# Recognition of a Halobellus output domain by a nanobody

The target, a halobacterial output domain-containing protein from Halobellus (possibly one domain of it): MTDDQERAVYQHEWSHVSPSIAVVESLSDAIRCEPTDLPALGDAVDADALDRLFSGPGADQPVRISFTYAGHPVTVSSDGTVTVDRLTGDSV

The starting nanobody: QVQLVETGGGLVQAGGSLRLSCAASGNTSNILFMGWFRQAPGKQRELVAAITTKGATAYADSVKGRFTISRDNTKGSVYLQMNSLKPEDTAVYYCAAVVLLNSPDSTVYWGRGTQVTVSS

Modelled complex:
């Protein structure tokens, strides 16, 4: 049983946008703040590593990376999905 | 310029566990992430798990929940704990370090590989 009603899912195309940009945009949208209100993504994950993981040619494996950013669990998938869990139940 | 040495492979029954270890040496200052790839006969080498220097972890969907990657910052070692092993996990497992050379170029250094065989 999962408590997924607090989960926001965003679809991207890695050929068009870098995963690091997508994460910042997705989280800021999910918690309704400006991207500039978030801490630097580099404090939570190596942005270059994130971008290299999914942007290589022939990267067609189903792979997911997970980390916490600004107190929220974030999962990034090779299929272009960014998932943000808005935790602590009733927070938005 | 990065040397990687794997240990921990072997033969195990289905449902069993193994722990792989990888030690990195040489010029490690530009490593973006380290991880494990595997290659079964006749198949392409595929990513199994990776860990960044800040501790973010990535997993292939096929191993999520069964395998755990971790890092010992004191020793500079990366580990793969493999639980609930299946015959489909049989492969040569390679430690890899992805290194930033000159932006935007990167390269991958590989270990020699360690055989993991899961019997039914």
């Amino acid at each position: 049983m999962t408590d997924d009603q607090e989960r926001a899912v965003y679809q991207h195309e890695w050929s068009h946008v870098s995963p690091s940009i997508a994460v910042v945009e997705s989280l800021s949208d999910a918690i309704r703040c400006e991207p500039t209100d978030l801490p630097a993504l580099g404090d939570a994950v190596d942005a270059d590593a994130l971008d290299r993981l999914f942007s290589g040619p022939g990267a067609d494996q189903p792979v997911r990376i997970s980390f916490t950013y600004a107190g929220h669990p974030v999962t990034v998938s090779s299929d272009g999905t960014v998932t943000v869990d808005r935790l602590t139940g009733d927070s938005v | 310029q990065v040397q990687l040495v794997e240990t921990g492979g072997g033969l195990v029954q289905a449902g069993g566990s193994l722990r792989l270890s990888c030690a990195a040496s040489g010029n490690t200052s530009n490593i973006l992430f380290m991880g494990w790839f595997r290659q079964a006969p006749g198949k392409q080498r595929e990513l199994v798990a990776a860990i960044t220097t800040k501790g973010a972890t990535a997993y292939a969907d096929s191993v999520k929940g069964r395998f755990t990657i971790s890092r010992d910052n004191t020793k500079g070692s990366v580990y793969l704990q493999m639980n609930s092993l299946k015959p489909e996990d049989t492969a040569v497992y390679y430690c890899a370090a992805v290194v930033l050379l000159n932006s935007p170029d990167s390269t991958v250094y590989w270990g020699r590989g360690t055989q993991v065989t899961v019997s039914s």

The starting site combined a helical surface, including target A49, R52 and L53, with a strand running from V63 to F67. The nanobody's CDR1 lay on the helix, while CDR2 paired with the strand and reached target D46. Numbering is sequential along each chain, not an antibody scheme.

All structures were predicted, and every reported effect rests on a computed assessment of the interface, not on measurement. Each design was compared with the template, the best so far, and its replacements were carried forward only where stated.

## Design 1: F to M at position 33, A to L at position 58

In the binder, F33 had rested on target A49 and L53, and A58 on target I65. Replacing both brought a large predicted loss, with no reliable binding arrangement. Leucine may have crowded the strand, or methionine may have fitted the helix less well than a ring.

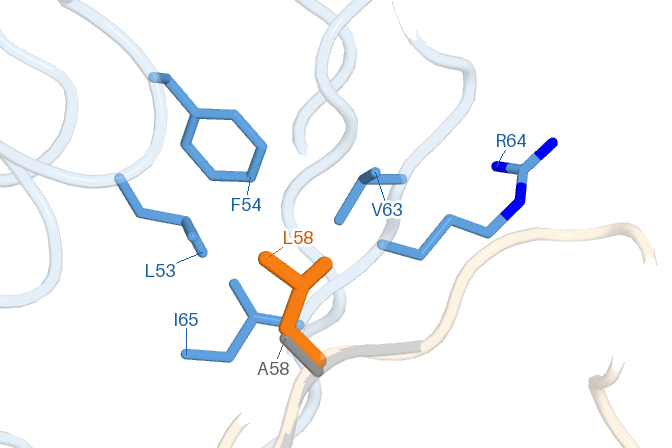
A to L at position 58, overlaid on the template's pose near target L53, V63 and I65, with the old side chain gray, the new orange and target residues blue. Each close-up shows one of several predicted models, with close polar atoms joined by dashes; the description keeps to bonds found in a majority of the models.

## Design 2: L to Y at position 32, S to Y at position 106

Binder L32 had contacted target A49 and R52, while S106 only grazed R52. The double tyrosine design was less likely to bind, by the model. Y32 added target D48, and Y106 reached R52, G56 and P57, so the wider contact did not explain the result.

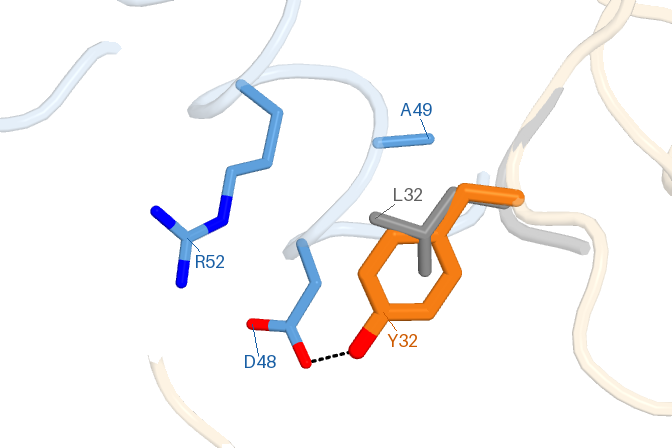
L to Y at position 32, with target D48, A49 and R52.

## Design 3: L to A at position 32, K to T at position 54, S to T at position 106

Binder L32 and S106 had flanked target R52. K54 had hydrogen-bonded to the backbone of target G42, lain along V45, and bonded to D46 through its own backbone. The predicted loss was large, and placement became uncertain. Shortening residues 32 and 54 plausibly removed support from both loops.

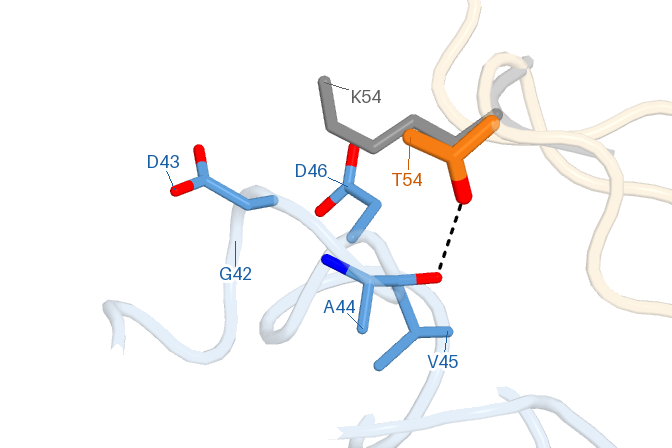
K to T at position 54, with target G42 through D46.

## Design 4: F to L at position 33, S to Q at position 106

The binder's F33 ring had spanned target A49 and L53, and S106 had hardly met R52. A predicted loss followed. Q106 hydrogen-bonded to R52, but L33 no longer reached L53, and binder L32 shifted from R52 toward D46. The new bond apparently could not offset the reduced nonpolar packing.

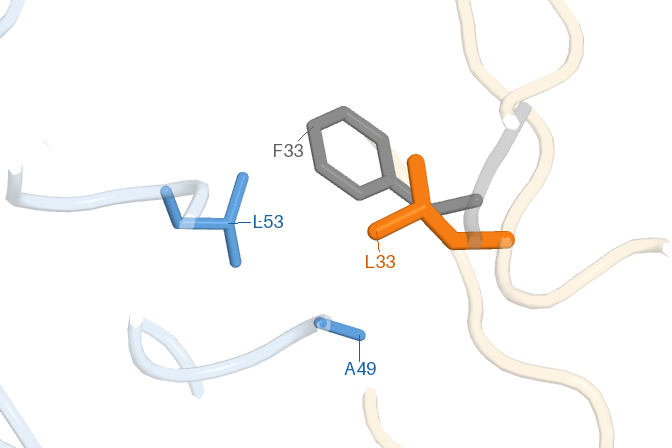
F to L at position 33, with target A49 and L53.

## Design 5: K to V at position 54, T to Y at position 57

Binder K54 had reached target G42, and T57 had paired with target S66, backbone to backbone. The model made this design much less likely to bind and found no dependable pose. Valine lacks lysine's reach and hydrogen-bonding tip, although the bulk of tyrosine may also have mattered.

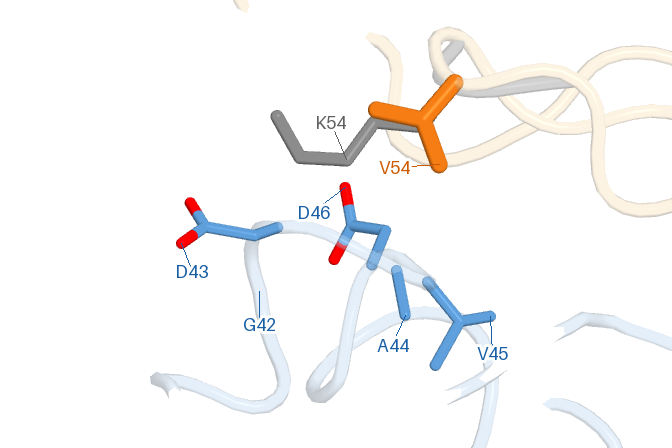
K to V at position 54, with target G42 through D46.

## Design 6: Y to S at position 59, P to A at position 104, S to R at position 106

Binder Y59 had formed a backbone bond with target R64, P104 had no steady partner, and S106 had brushed target R52. These replacements gave a large predicted loss and no settled complex. Arginine may have repelled R52, or removing tyrosine and proline may have loosened the loops.

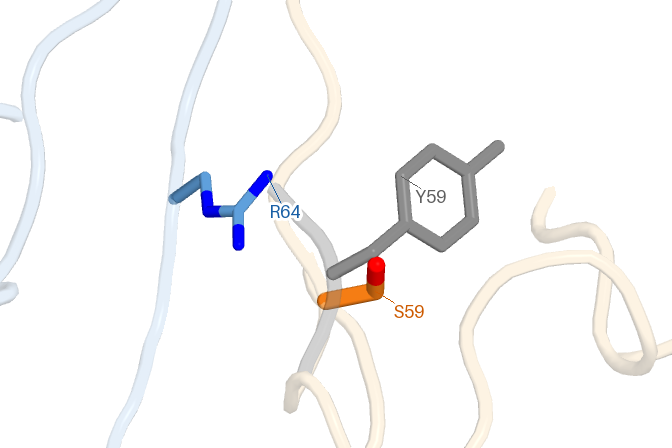
Y to S at position 59, with target R64.

## Design 7: K to Q at position 54, Y to D at position 59

Binder K54 and Y59 had bonded to the backbones of target G42 and R64, respectively. The result was a predicted loss. Both bonds survived, but binder K64 now sat near the like-charged target R64. That repulsion, or losing lysine's charge beside the acidic target D43 and D46, may have contributed.

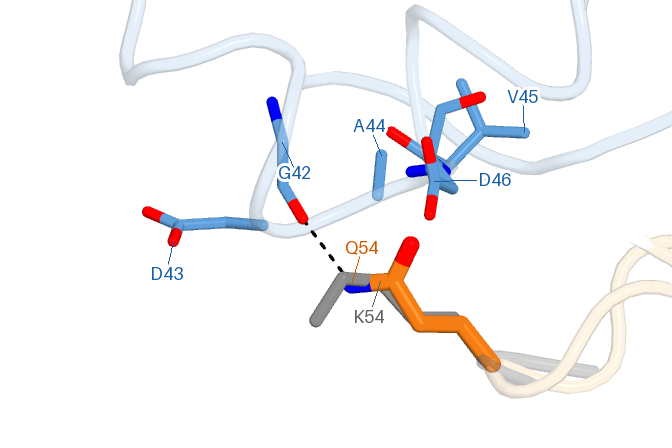
K to Q at position 54, with target G42 through D46.

## Design 8: T to G at position 52, P to D at position 104

Binder T52 had hydrogen-bonded to target D46, whereas P104 had made no lasting contact. By the model, binding became far less likely. D104 gained a backbone bond to target R52, but G52 held nothing and binder F33 left L53. The threonine hydroxyl may have helped position the neighboring loops.

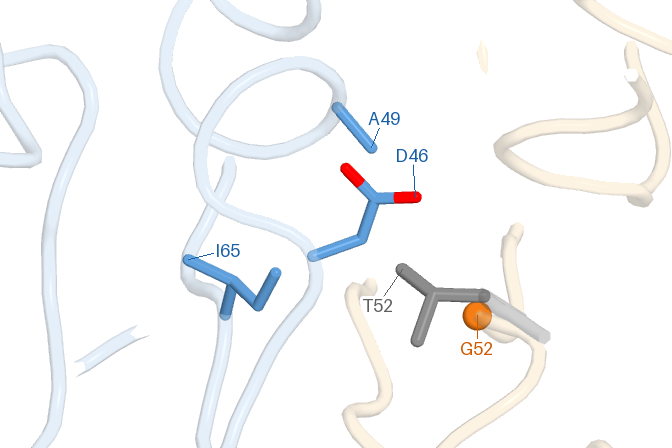
T to G at position 52, with target D46, A49 and I65.

## Design 9: T to E at position 53, A to N at position 58, S to T at position 106

Binder T53 had bonded to target D46 through backbone and side chain, A58 had faced I65, and S106 had skimmed R52. A large predicted loss left no trustworthy pose. Glutamate probably repelled D46, while asparagine brought a larger, polar group to a nonpolar contact.

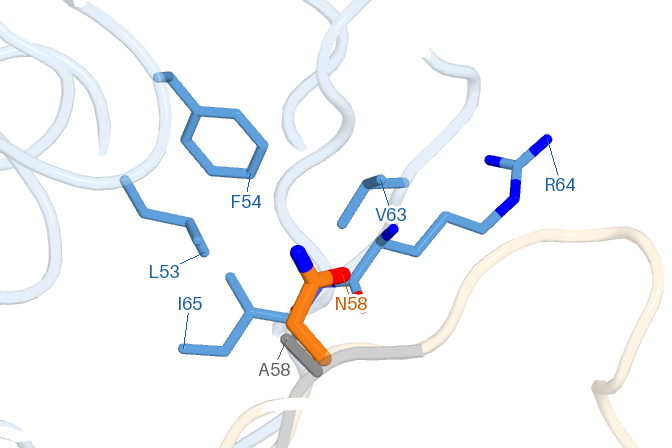
A to N at position 58, overlaid on the template's pose near target L53, V63 and I65.

## Design 10: F to W at position 33, L to Q at position 100

Binder F33 had covered target A49 and L53, while L100 had no consistent contact. This pair was less likely to bind, by the model. W33 kept the same partners and Q100 only brushed target D48, leaving no clear structural explanation.

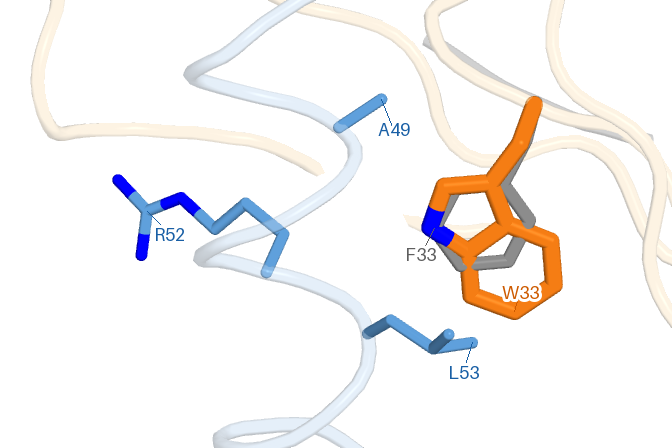
F to W at position 33, with target A49, R52 and L53.

## Design 11: L to A at position 100, V to W at position 108

Neither of these binder CDR3 residues had touched the target steadily. Their replacement produced a predicted gain, and the design became the template. W108 lay against target G56, while A100 remained unengaged. Binder R45 gained a backbone bond to target G58, and A58 reached L53, although L32 left R52. The large indole plausibly extended the interface onto the target's glycine-rich loop, but its effect was not isolated.

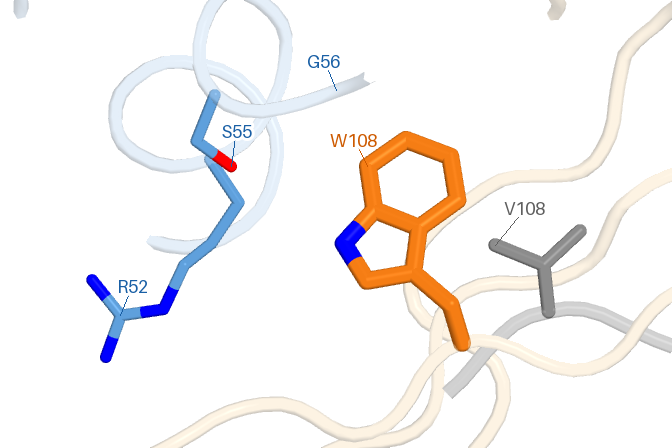
V to W at position 108, with target R52, S55 and G56.

## Design 12: F to W at position 33, V to L at position 98, N to S at position 102

In the new template, F33 had contacted target A49, R52 and L53, while V98 and N102 had no regular partners. The design was more likely to bind, by the model, and became the template.

W33 packed against target A49, L53 and I65 and hydrogen-bonded to the A49 backbone, which phenylalanine cannot do. L98 grazed R52, and S102 stayed free. Binder W108 reached L53, A56 moved from I65 to V45, and K54 lost packing. Tryptophan appeared to bridge helix and strand, but given design 10, any benefit probably depended on the surrounding residues.

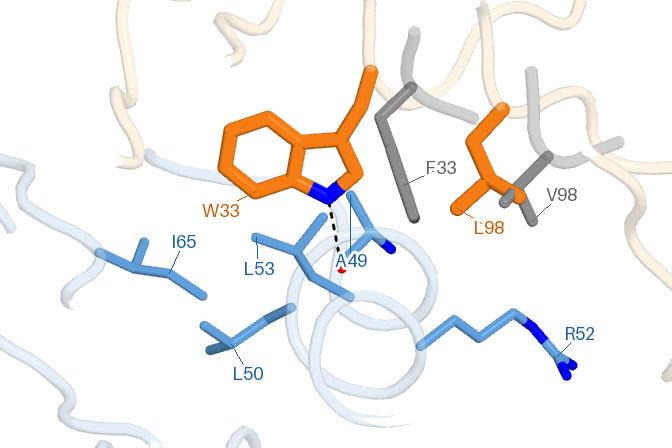
F to W at position 33 and V to L at position 98, with target A49, R52, L53 and I65.

## Design 13: L to I at position 32, A to S at position 56

Binder L32 had lain on target D48 and A49, and A56 on V45 and F67. These conservative replacements caused a large predicted loss. I32 contacted A49 and R52, S56 barely met V45 and D46, and binder T57 lost its backbone bond to target S66. A hydroxyl at the nonpolar patch may have disturbed the strand pairing.

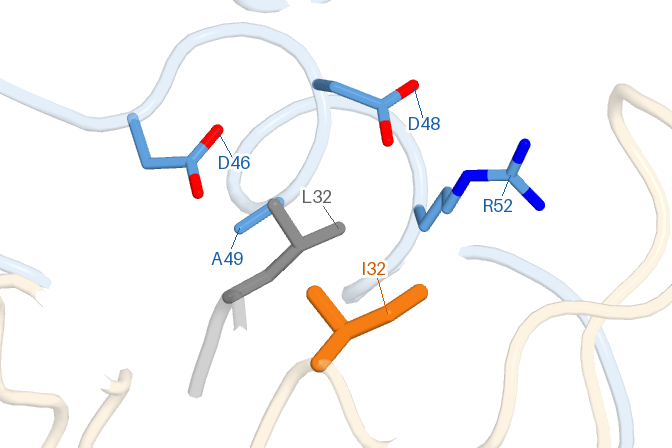
L to I at position 32, with target D46, D48, A49 and R52.

## Design 14: W to F at position 33, W to V at position 108

Binder W33 had bridged target A49, L53 and I65, and W108 had also touched L53. Restoring the starting residues made binding much less likely, by the model. F33 lacked the hydrogen bond and the I65 contact, and V108 had no steady partner. The tryptophans therefore mattered as a pair, though their shares remained unknown.

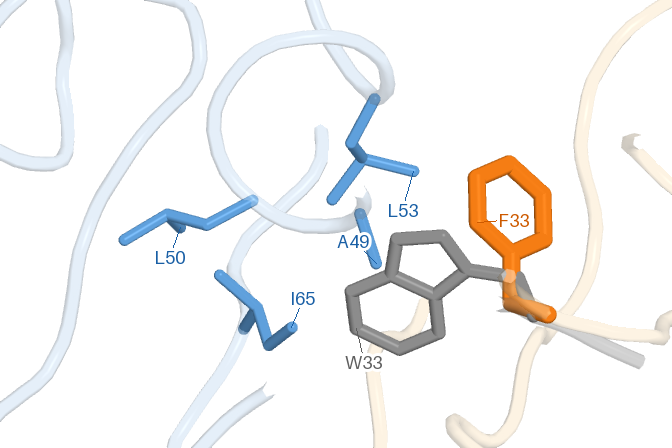
W to F at position 33, with target A49, L50, L53 and I65.

## Design 15: K to N at position 54, A to T at position 56, Y to D at position 59

Binder K54 had bonded to target G42, A56 had contacted V45 and F67, and Y59 had paired with R64. The predicted loss was large. T56 and D59 preserved their predecessors' contacts, but N54 only skimmed A44, V45 and D46. Asparagine was probably too short to reach G42, as lysine and glutamine had.

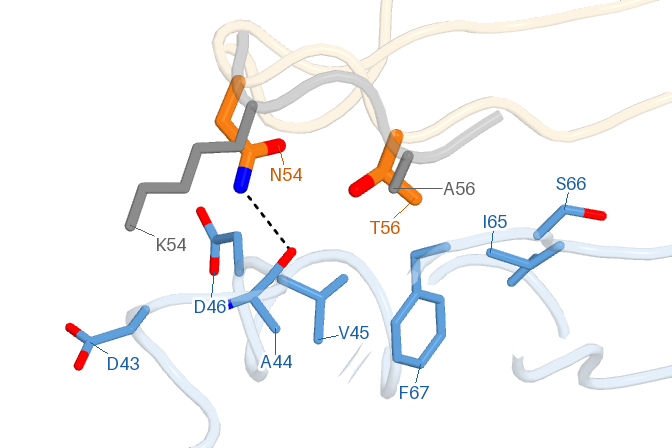
A to T at position 56 and K to N at position 54, with target V45, D46 and F67.

## Design 16: W to F at position 33, P to Y at position 104

Binder W33 had linked helix and strand, and the P104 backbone had bonded to target R52. The model indicated a large loss. F33 again lacked the A49 bond and I65 contact, Y104 scarcely touched R52, and binder W108 left L53. Losing the indole, the proline's rigidity, or both may have been responsible.

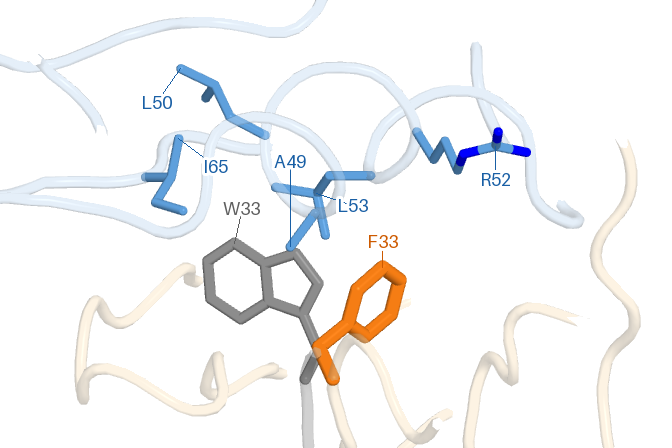
W to F at position 33, with target A49, R52, L53 and I65.

## Design 17: L to Q at position 32, W to E at position 33, S to G at position 106

Binder L32 and W33 had together covered target D48, A49, L53 and I65, with S106 at the edge of R52. This design was far less likely to bind, by the model, and had no well-defined pose. Glutamate probably suited the nonpolar surface poorly, since burying a charge is costly.

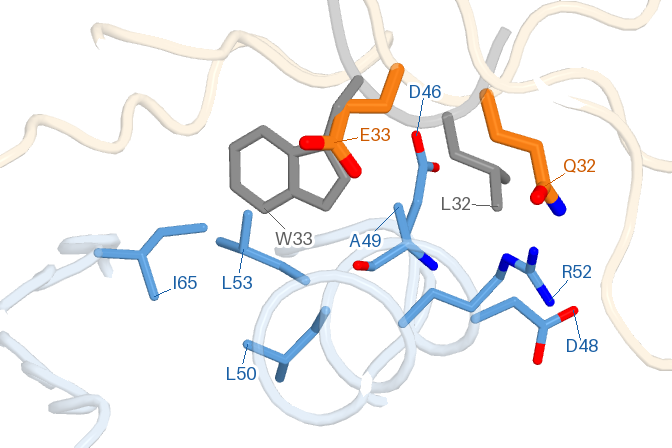
W to E at position 33 and L to Q at position 32, with target D48, A49, L53 and I65.

## Design 18: G to N at position 55, A to V at position 58

Binder G55 had lightly touched target S66, and A58 had sat against I65. There was a large predicted loss, with no reliable placement. The turn may have needed glycine's flexibility, or valine may have crowded the strand, as suspected for the other enlargements of A58.

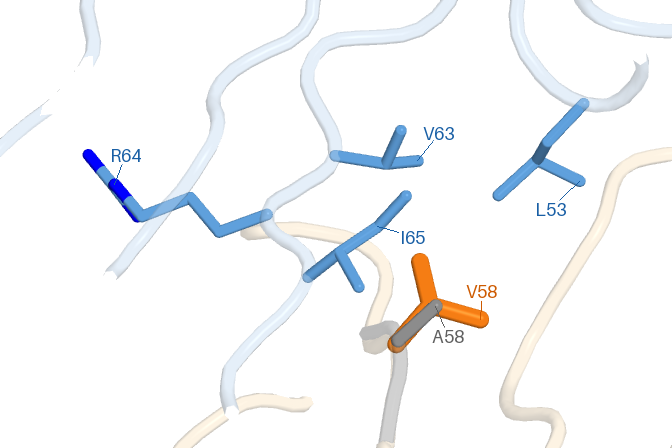
A to V at position 58, with target L53, V63, R64 and I65.

## What the target favored

Design 12 was the best overall, with a confidently modelled interface and a large predicted gain over the start. It carried W33, L98, A100, S102 and W108.

Its sequence: QVQLVETGGGLVQAGGSLRLSCAASGNTSNILWMGWFRQAPGKQRELVAAITTKGATAYADSVKGRFTISRDNTKGSVYLQMNSLKPEDTAVYYCAALVALSSPDSTWYWGRGTQVTVSS

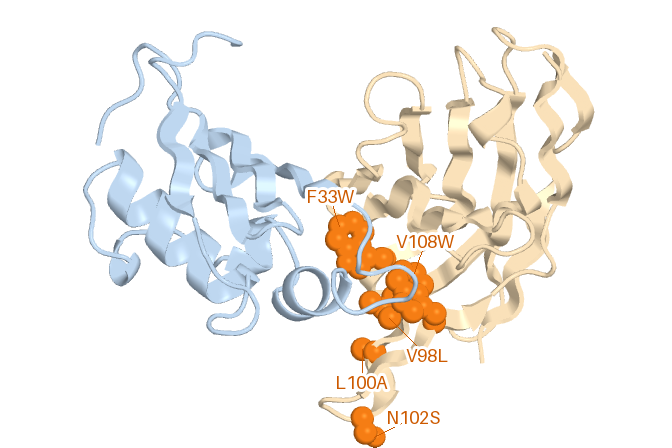
The final complex, with the target pale blue, the binder pale orange and side chains changed from the start as orange spheres.

The predictions favored tryptophans at binder positions 33 and 108 together, both against target L53, with W33 also bonding to the A49 backbone and reaching I65. Leucine at 32 covered the adjacent helix surface.

Along the strand, they favored backbone pairing of binder T57, Y59 and D61 with target S66, R64 and P62, plus a salt bridge from D61 to R64. Small nonpolar alanines suited binder positions 56 and 58, and a long lysine at 54 reached target G42. Binder P104 bonded to target R52, while framework F37, R45 and W110 held the loop at P57 and G58.

Predicted losses accompanied larger residues at binder position 58, shorter ones at 54, polar ones at 56, and acidic ones at 33, 53 or 59. Because replacements always came in groups, these cautions remained inferences about each position.